Client: A phenylalanine sits on a target loop, near a helix bearing isoleucines. What suits that site? The target is a surface-adhesin protein E-like domain-containing protein from Enterobacterales: MKKLIWLALLMLAGCTGISKPQPQAPAQAPAGLIKILADDRVTSYVDFRVISTYQGNSHLRRFYFINNYAEQTLIIKKPPVYVSSSRAIDVINCDKNQRAVMGRTLFSKPFAEGDLIHAELDVGQWETFPKDSLFGIIAETMCSIPVEKLKPEPAKENRKPLLD

The starting minibinder is: MKRRIIRAILLGVLKTIVDRLLDGGEDDEELQAKYDEVFERVKDIFFSSGDPDDEEEFEEFVREFYRRALGDDYDLDFFFN

Folding the sequences together gives this model.
């Protein structure tokens, strides 16, 4: 996983004696956030408590994909703002083993908590993923959930339709 | 241990913890911690040189996960023997 796309301006707050915040020691994830990827730079979670269909389509699964970054990046210098985590909106097509990322929000604390720093809404594009990958295991699990056990879709979003 | 078998075990573990979450049970931090231990061993097996001790630890963590999740001696010998 690449570090954040946006680079902050040169930081002058160092004169206050505040050093770069240390990455927090790994904390137990909130219940329902299931770890699915971990390396030295990022630990990724899926929030299984809020899985829904997408746009009323029973073969689609909409969920949150959360990245906790081991190193925080300064992106705003006055006041100093660091990115610790992101939350993406993912959609899986259970019929085609395809994934689309519909948007991403950046947060100042791990687990998509703290201040909302930036939100990006994208036109998602379907991309195939390998079934025998770790993401493939997550997708198979999500697609095995009966529709009647899914959560209601979030309030209407102003998002561009996915291209099928 | 073959990659296909490890994948099947992780999938079973994941479905089990997800079913607990969807059935409206109380938060179970211990179960989630045991899932994390299983997940870390899958990573070690996939990205390391396949040390036999890693496979024994993986089996132990999987058994402990199911003991916590199901509360009994779930028979896993089919997967490991």
């Amino acid at each position: 996983m690449k570090k954040l796309i946006w680079l902050a301006l040169l930081m002058l707050a160092g004169c206050t004696g505040i050093s770069k915040p240390q990455p927090q020691a790994p904390a137990q994830a909130p219940a329902g956030l299931i770890k699915i990827l971990a390396d030295d730079r990022v630990t990724s979670y899926v929030d299984f408590r809020v899985i829904s269909t997408y746009q009323g389509n029973s073969h689609l699964r909409r969920f949150y994909f959360i990245n906790n970054y081991a190193e925080q990046t300064l992106i705003i210098k006055k006041p100093p703002v660091y990115v610790s985590s992101s939350r993406a909106i993912d959609v899986i097509n259970c019929d085609k083993n395809q994934r689309a990322v519909m948007g991403r929000t950046l947060f100042s604390k791990p687990f998509a908590e703290g201040d909302l720093i930036h939100a990006e809404l994208d036109v998602g594009q379907w991309e195939t993923f390998p079934k025998d990958s770790l993401f493939g295991i997550i997708a198979e699990t999500m697609c095995s959930i009966p529709v009647e056990k899914l959560k209601p879709e979030p309030a209407k979003e102003n998002r561009k339709p996915l291209l099928d | 241990m073959k990659r296909r078998i490890i994948r099947a075990i992780l999938l079973g573990v994941l479905k089990t913890i997800v079913d607990r979450l969807l059935d409206g049970g109380e938060d179970d931090e211990e179960l989630q911690a045991k899932y994390d231990e299983v997940f870390e061993r899958v990573k070690d097996i996939f990205f390391s040189s396949g040390d036999p001790d890693d496979e024994e630890e993986f089996e132990e963590f999987v058994r402990e996960f199911y003991r916590r999740a199901l509360g009994d001696d779930y028979d896993l010998d089919f997967f490991f023997n």

Consultant: All structures and effects on binding here come from prediction, not laboratory measurement. Binder helix 1 covers that residue, Phe48, and the target's helix, while helix 2 follows the target's Leu33–Ala38 strand. Each trial is compared with the working design, the best so far.

Client: What does L21Q+Q32I+K43M do?

Consultant: It is predicted to be very harmful, leaving no reliable pose. Binder Leu21 originally rests on target Gly32 and Ile34, while binder Gln32 and Lys43 hydrogen-bond to target backbone. Swapping polar and oily character probably suits these spots badly.

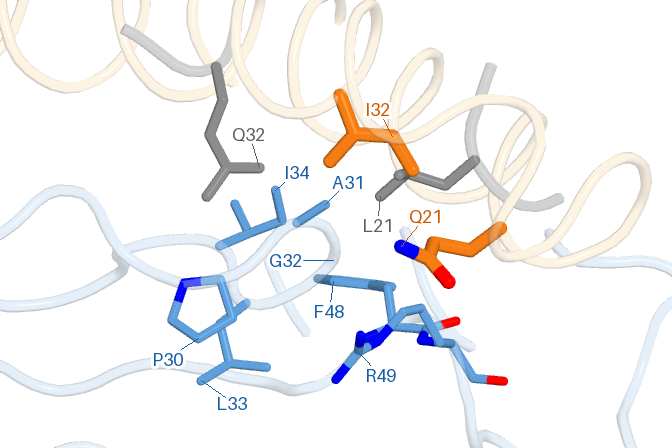
Q32I and L21Q overlaid on the earlier pose near target Gly32 and Ile34, with old side chains gray, new ones orange and target residues blue. The close-ups each come from a single predicted structure, whose polar contacts are dashed; the discussion ignores those that don't recur across predictions.

Client: And L10I+L14I+Y35W?

Consultant: That is a poorer predicted binder. Binder Ile10 keeps target Ile137, but Ile14 loses it, perhaps because branching near the backbone changes its reach. Binder Trp35 retains the backbone hydrogen bond to target Lys35 but stops packing against it.

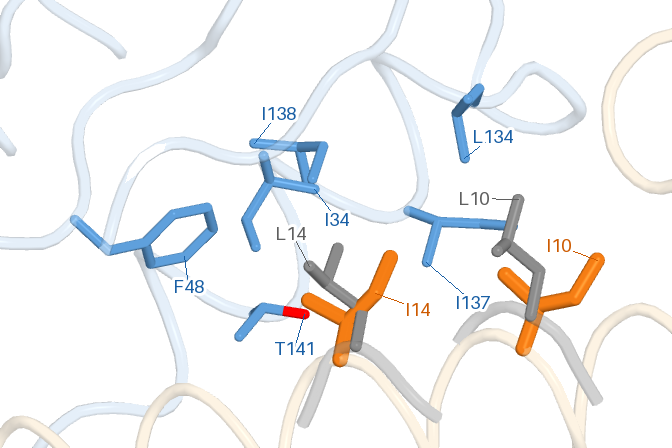
L14I and L10I beside target Phe48, Ile137 and Ile138.

Client: How about R3N+V18F+L21Q+F39W?

Consultant: A much poorer predicted binder results, with no trustworthy placement. Binder Val18 normally nestles against target Phe48, Thr141 and Ile145, and binder Phe39 against the strand and Leu134. Larger side chains may crowd both sites.

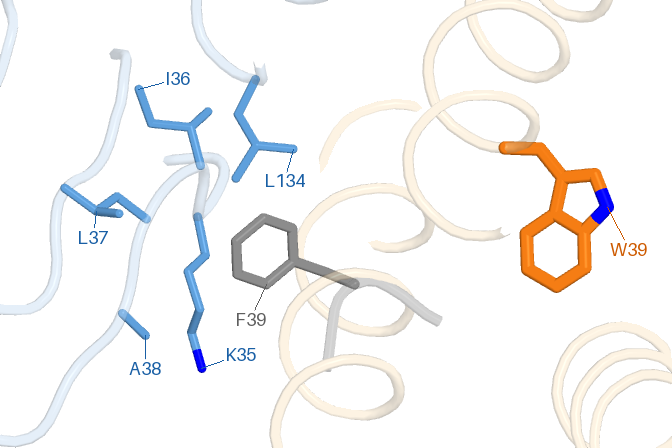
F39W overlaid on the earlier pose near target Ile36, Leu37 and Leu134.

Client: What about R7F+Q32V+E40Y+K43W?

Consultant: The set is predicted to be very harmful, and docking becomes uncertain. Binder Arg7 and Glu40 ordinarily form salt bridges with target Glu140 and Lys35, respectively. Uncharged rings cannot, which may contribute.

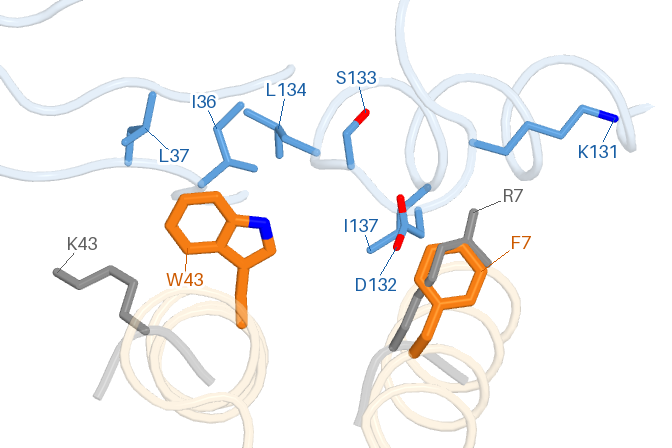
R7F and K43W near target Leu37, Lys131 and Ile137.

Client: And R7V+Q32E+Y35D+F39L?

Consultant: This is a far poorer predicted binder, without a dependable pose. The binder gives up Arg7's charge and the Tyr35 and Phe39 rings that cover the target strand. Acids may also sit badly beside oily target Ile34.

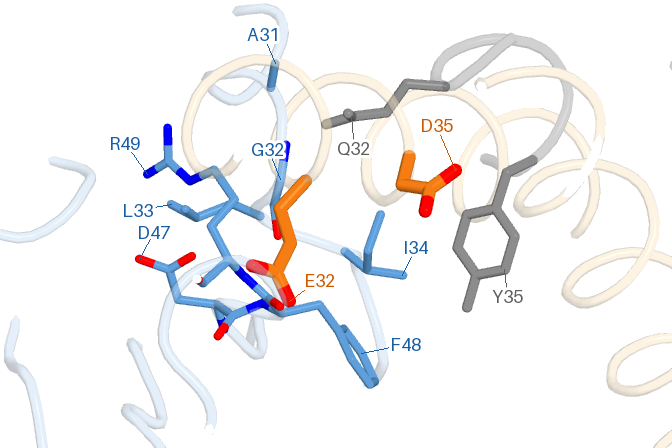
Q32E and Y35D overlaid on the earlier pose near target Leu33 and Ile34.

Client: How does L22A+D23N+Q32I fare?

Consultant: It is predicted to be harmful. The binder shifts, Ala22 leaves target Ile145 for Lys149, and Asn23 replaces a salt bridge to that lysine with a hydrogen bond. Binder Ile32 still touches target Ile34 but loses glutamine's hydrogen bonds to the backbone.

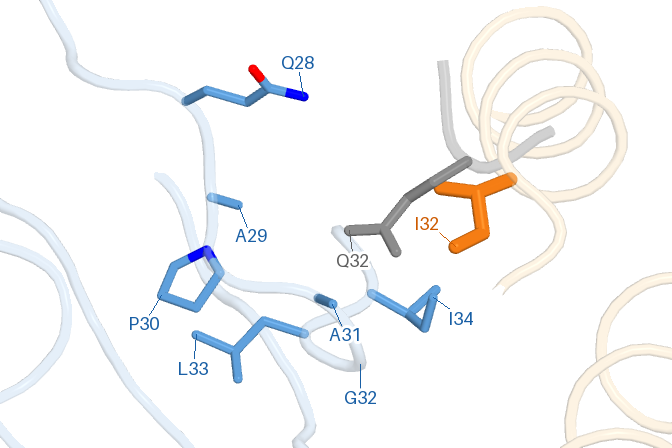
Q32I beside target Pro30, Gly32, Leu33 and Ile34.

Client: What of R7F+L10I+L14Y+L22A?

Consultant: The variant is a much poorer predicted binder, with no convincing pose. Binder Leu14 normally sits among target Phe48, Ile137, Ile138 and Thr141, where tyrosine may be too bulky and polar. Losing binder Arg7's salt bridge could also matter.

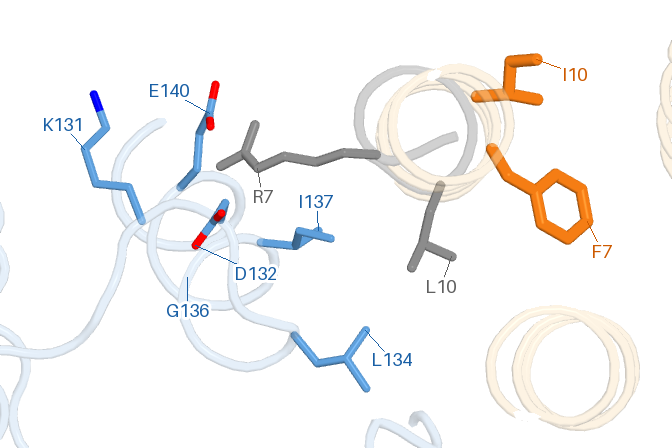
R7F and L10I overlaid on the earlier pose near target Ile137 and Glu140.

Client: And L21M+L22F+R68L?

Consultant: This is a far better predicted binder and becomes the working design. Binder Met21 stays on target Ile34, while Phe22 spans target Ile145 and Lys149, plausibly burying more oily surface. Binder Arg7 gains a salt bridge to target Asp132, though Asp23 loses its own to Lys149. Binder position 68 has no lasting contact before or after, and credit cannot be divided.

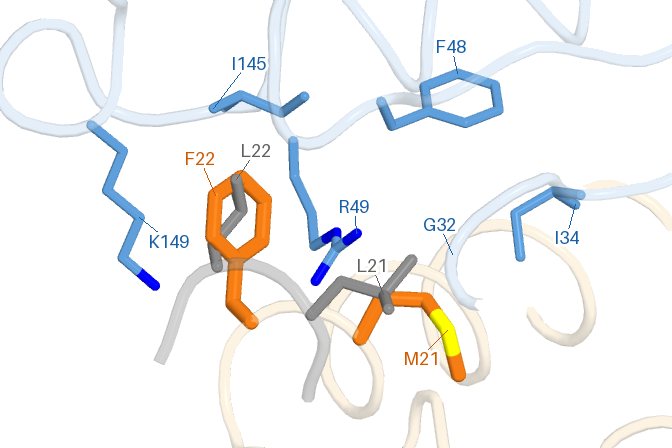
L21M and L22F beside target Ile34, Ile145 and Lys149.

Client: What does D27T+F61Y+A69N do?

Consultant: It is predicted to be very harmful, leaving the placement unresolved. Binder Asp27 only grazes target Ala31 beforehand, and the other positions make no stable contact, so contacts do not explain this.

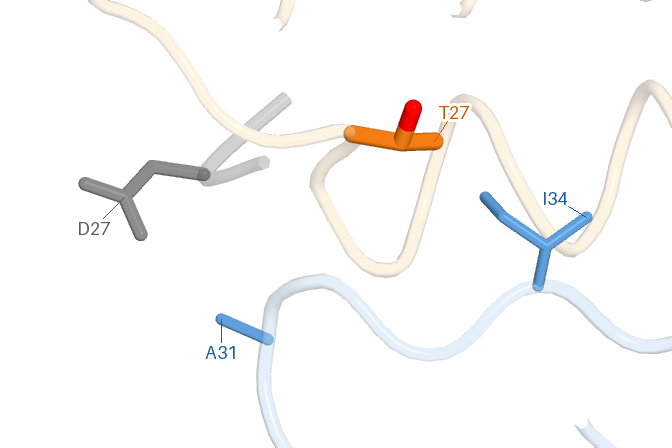
D27T overlaid on the earlier pose near target Ala31 and Ile34.

Client: How about L14M+F39Y+E40P?

Consultant: That gives a much poorer predicted binder. The pose moves, with binder position 14 leaving the target helix and position 39 leaving target Ile36 and Leu134. Proline may distort binder helix 2.

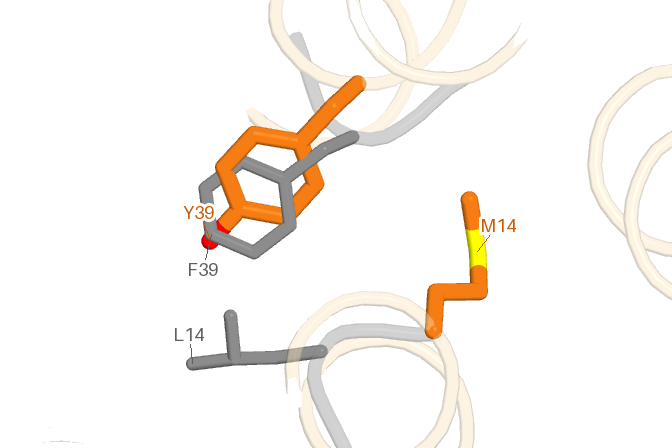
L14M and F39Y, with the old binder overlaid on the new pose and no target residue close enough to draw.

Client: And V18A+F39M+F47Y?

Consultant: Together they are predicted to be very harmful, and no credible pose remains. Alanine probably underfills binder Val18's niche by target Phe48 and Ile145. The other mutations alter the binder rings touching target Leu134.

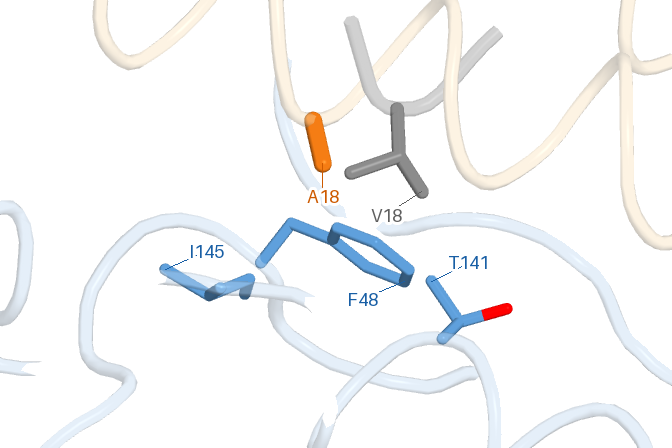
V18A beside target Phe48, Thr141 and Ile145.

Client: What about F22Y+E26D+F39Y+E40S?

Consultant: It is a far poorer predicted binder, despite new hydrogen bonds to target backbone: binder Tyr22 reaches Phe48 and Ile51, and Tyr39 reaches Leu37 and Ala38. Binder Arg7 loses its bonds to target Lys131 and Asp132, Leu14 leaves target Ile137, and Asp26 leaves target Ala31. Those losses may outweigh the gains.

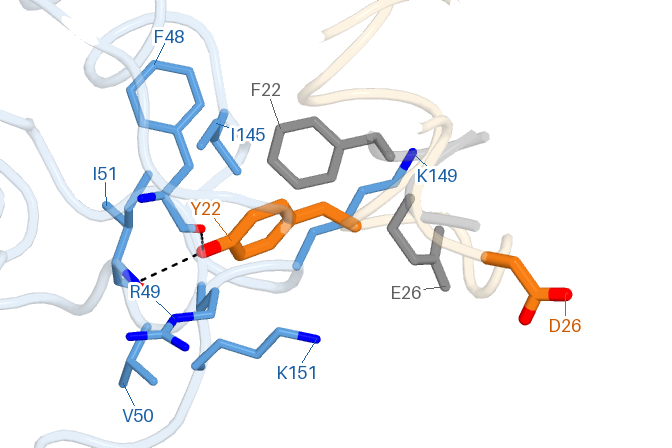
F22Y and E26D near target Phe48, Ile51 and Ile145, with the old binder overlaid on the new pose.

Client: And F61Y+V62I+Y66R+A69N?

Consultant: The combination is predicted to be helpful and becomes the working design. The pose shifts, engaging these previously idle helix 3 positions. Binder Tyr61 hydrogen-bonds to target Leu134's backbone, and Ile62 rests on target Leu37. Binder Arg66 pairs with target Asp39 and hydrogen-bonds to Val42's backbone and Ser44, while Asn69 bonds to target Ser44 and Asn67. F61Y and A69N fared badly alongside D27T, so their effect seems to depend on context.

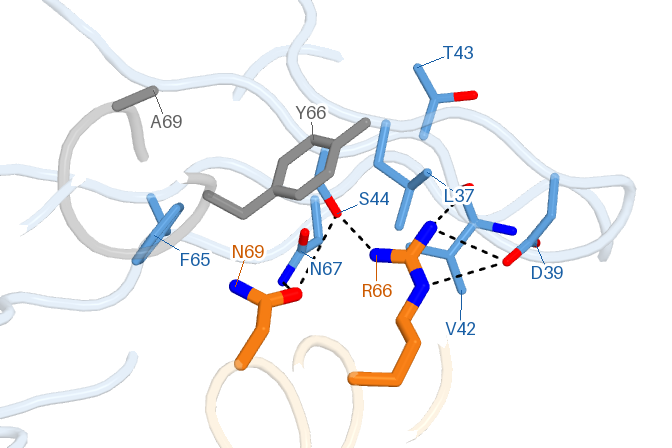
Y66R and A69N near target Asp39, Ser44 and Asn67, with the old binder overlaid on the new pose.

Client: How does R66L+N69A+Y74G fare?

Consultant: It is predicted to be very harmful. The binder moves, and all the mutated positions end up off the target. Leucine and alanine side chains cannot bond to target Asp39, Ser44 or Asn67, suggesting that this polar network matters.

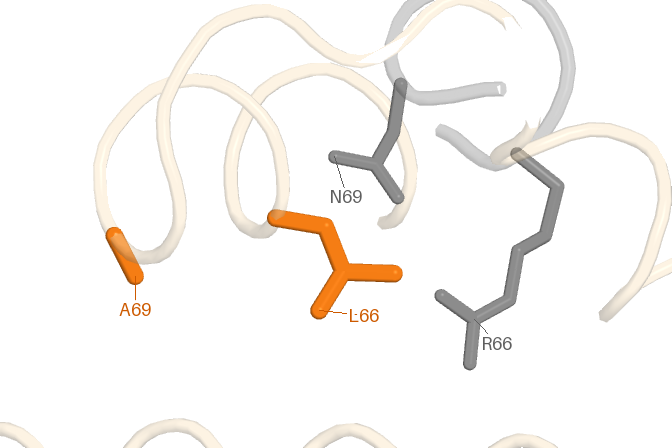
R66L and N69A, with the old binder overlaid on the new pose and no target residue within drawing range.

Client: And L31Y+F78Q+F80L?

Consultant: Those are predicted to be harmless, with no clear benefit, so the working design stays. Binder Tyr31 only brushes target Ile34 and Arg49, position 78 remains unengaged, and Leu80 trades target Ile75 and Leu163 for Thr73. These positions appear peripheral.

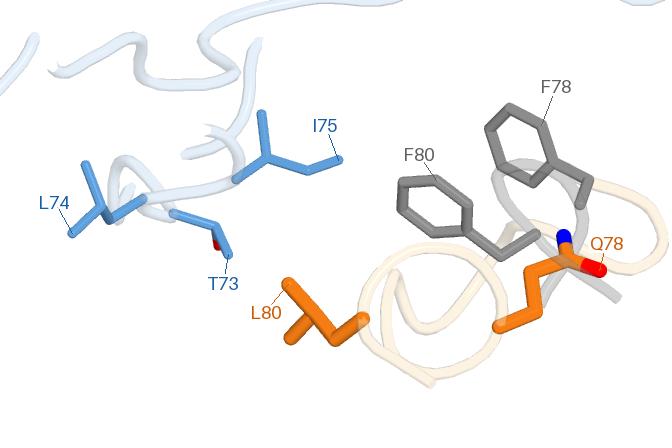
F80L and F78Q near target Thr73 and Ile75, with the old binder overlaid on the new pose.

Client: Which design is best overall?

Consultant: The one carrying L21M+L22F+R68L and F61Y+V62I+Y66R+A69N, a far better predicted binder than the start: MKRRIIRAILLGVLKTIVDRMFDGGEDDEELQAKYDEVFERVKDIFFSSGDPDDEEEFEEYIREFRRLNLGDDYDLDFFFN

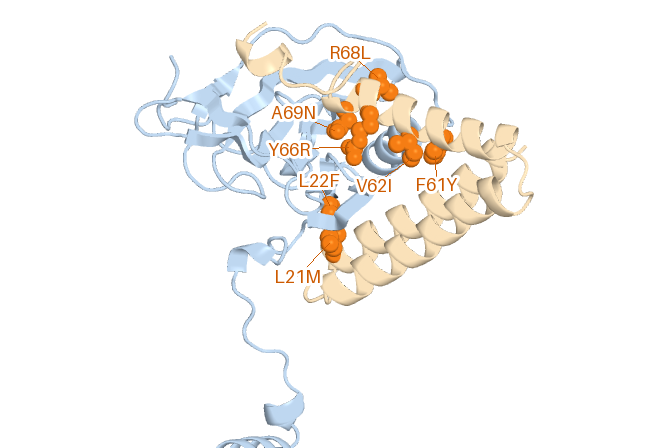
The final complex, with the target pale blue, the binder pale orange and side chains differing from the start as orange spheres.

Client: What does this target want?

Consultant: The predictions favor an oily helix 1 face over target Ile34, Phe48, Ile137 and Ile145, using binder Leu14, Val18, Met21 and Phe22, with Arg7 pairing with target Glu140. Along the target strand, they favor binder Gln32 and Tyr35 for backbone hydrogen bonds and Phe39 for packing. On helix 3, they favor binder Tyr61 and Phe65 against target Leu134, with Arg66 and Asn69 meeting the polar patch at target Asp39, Ser44 and Asn67.

They disfavor replacing binder Leu14 or Phe39, resizing Val18, putting glutamine at 21, or removing polar groups at 7, 32, 66 and 69. Mutations always come in groups here, so each single-position preference is an inference.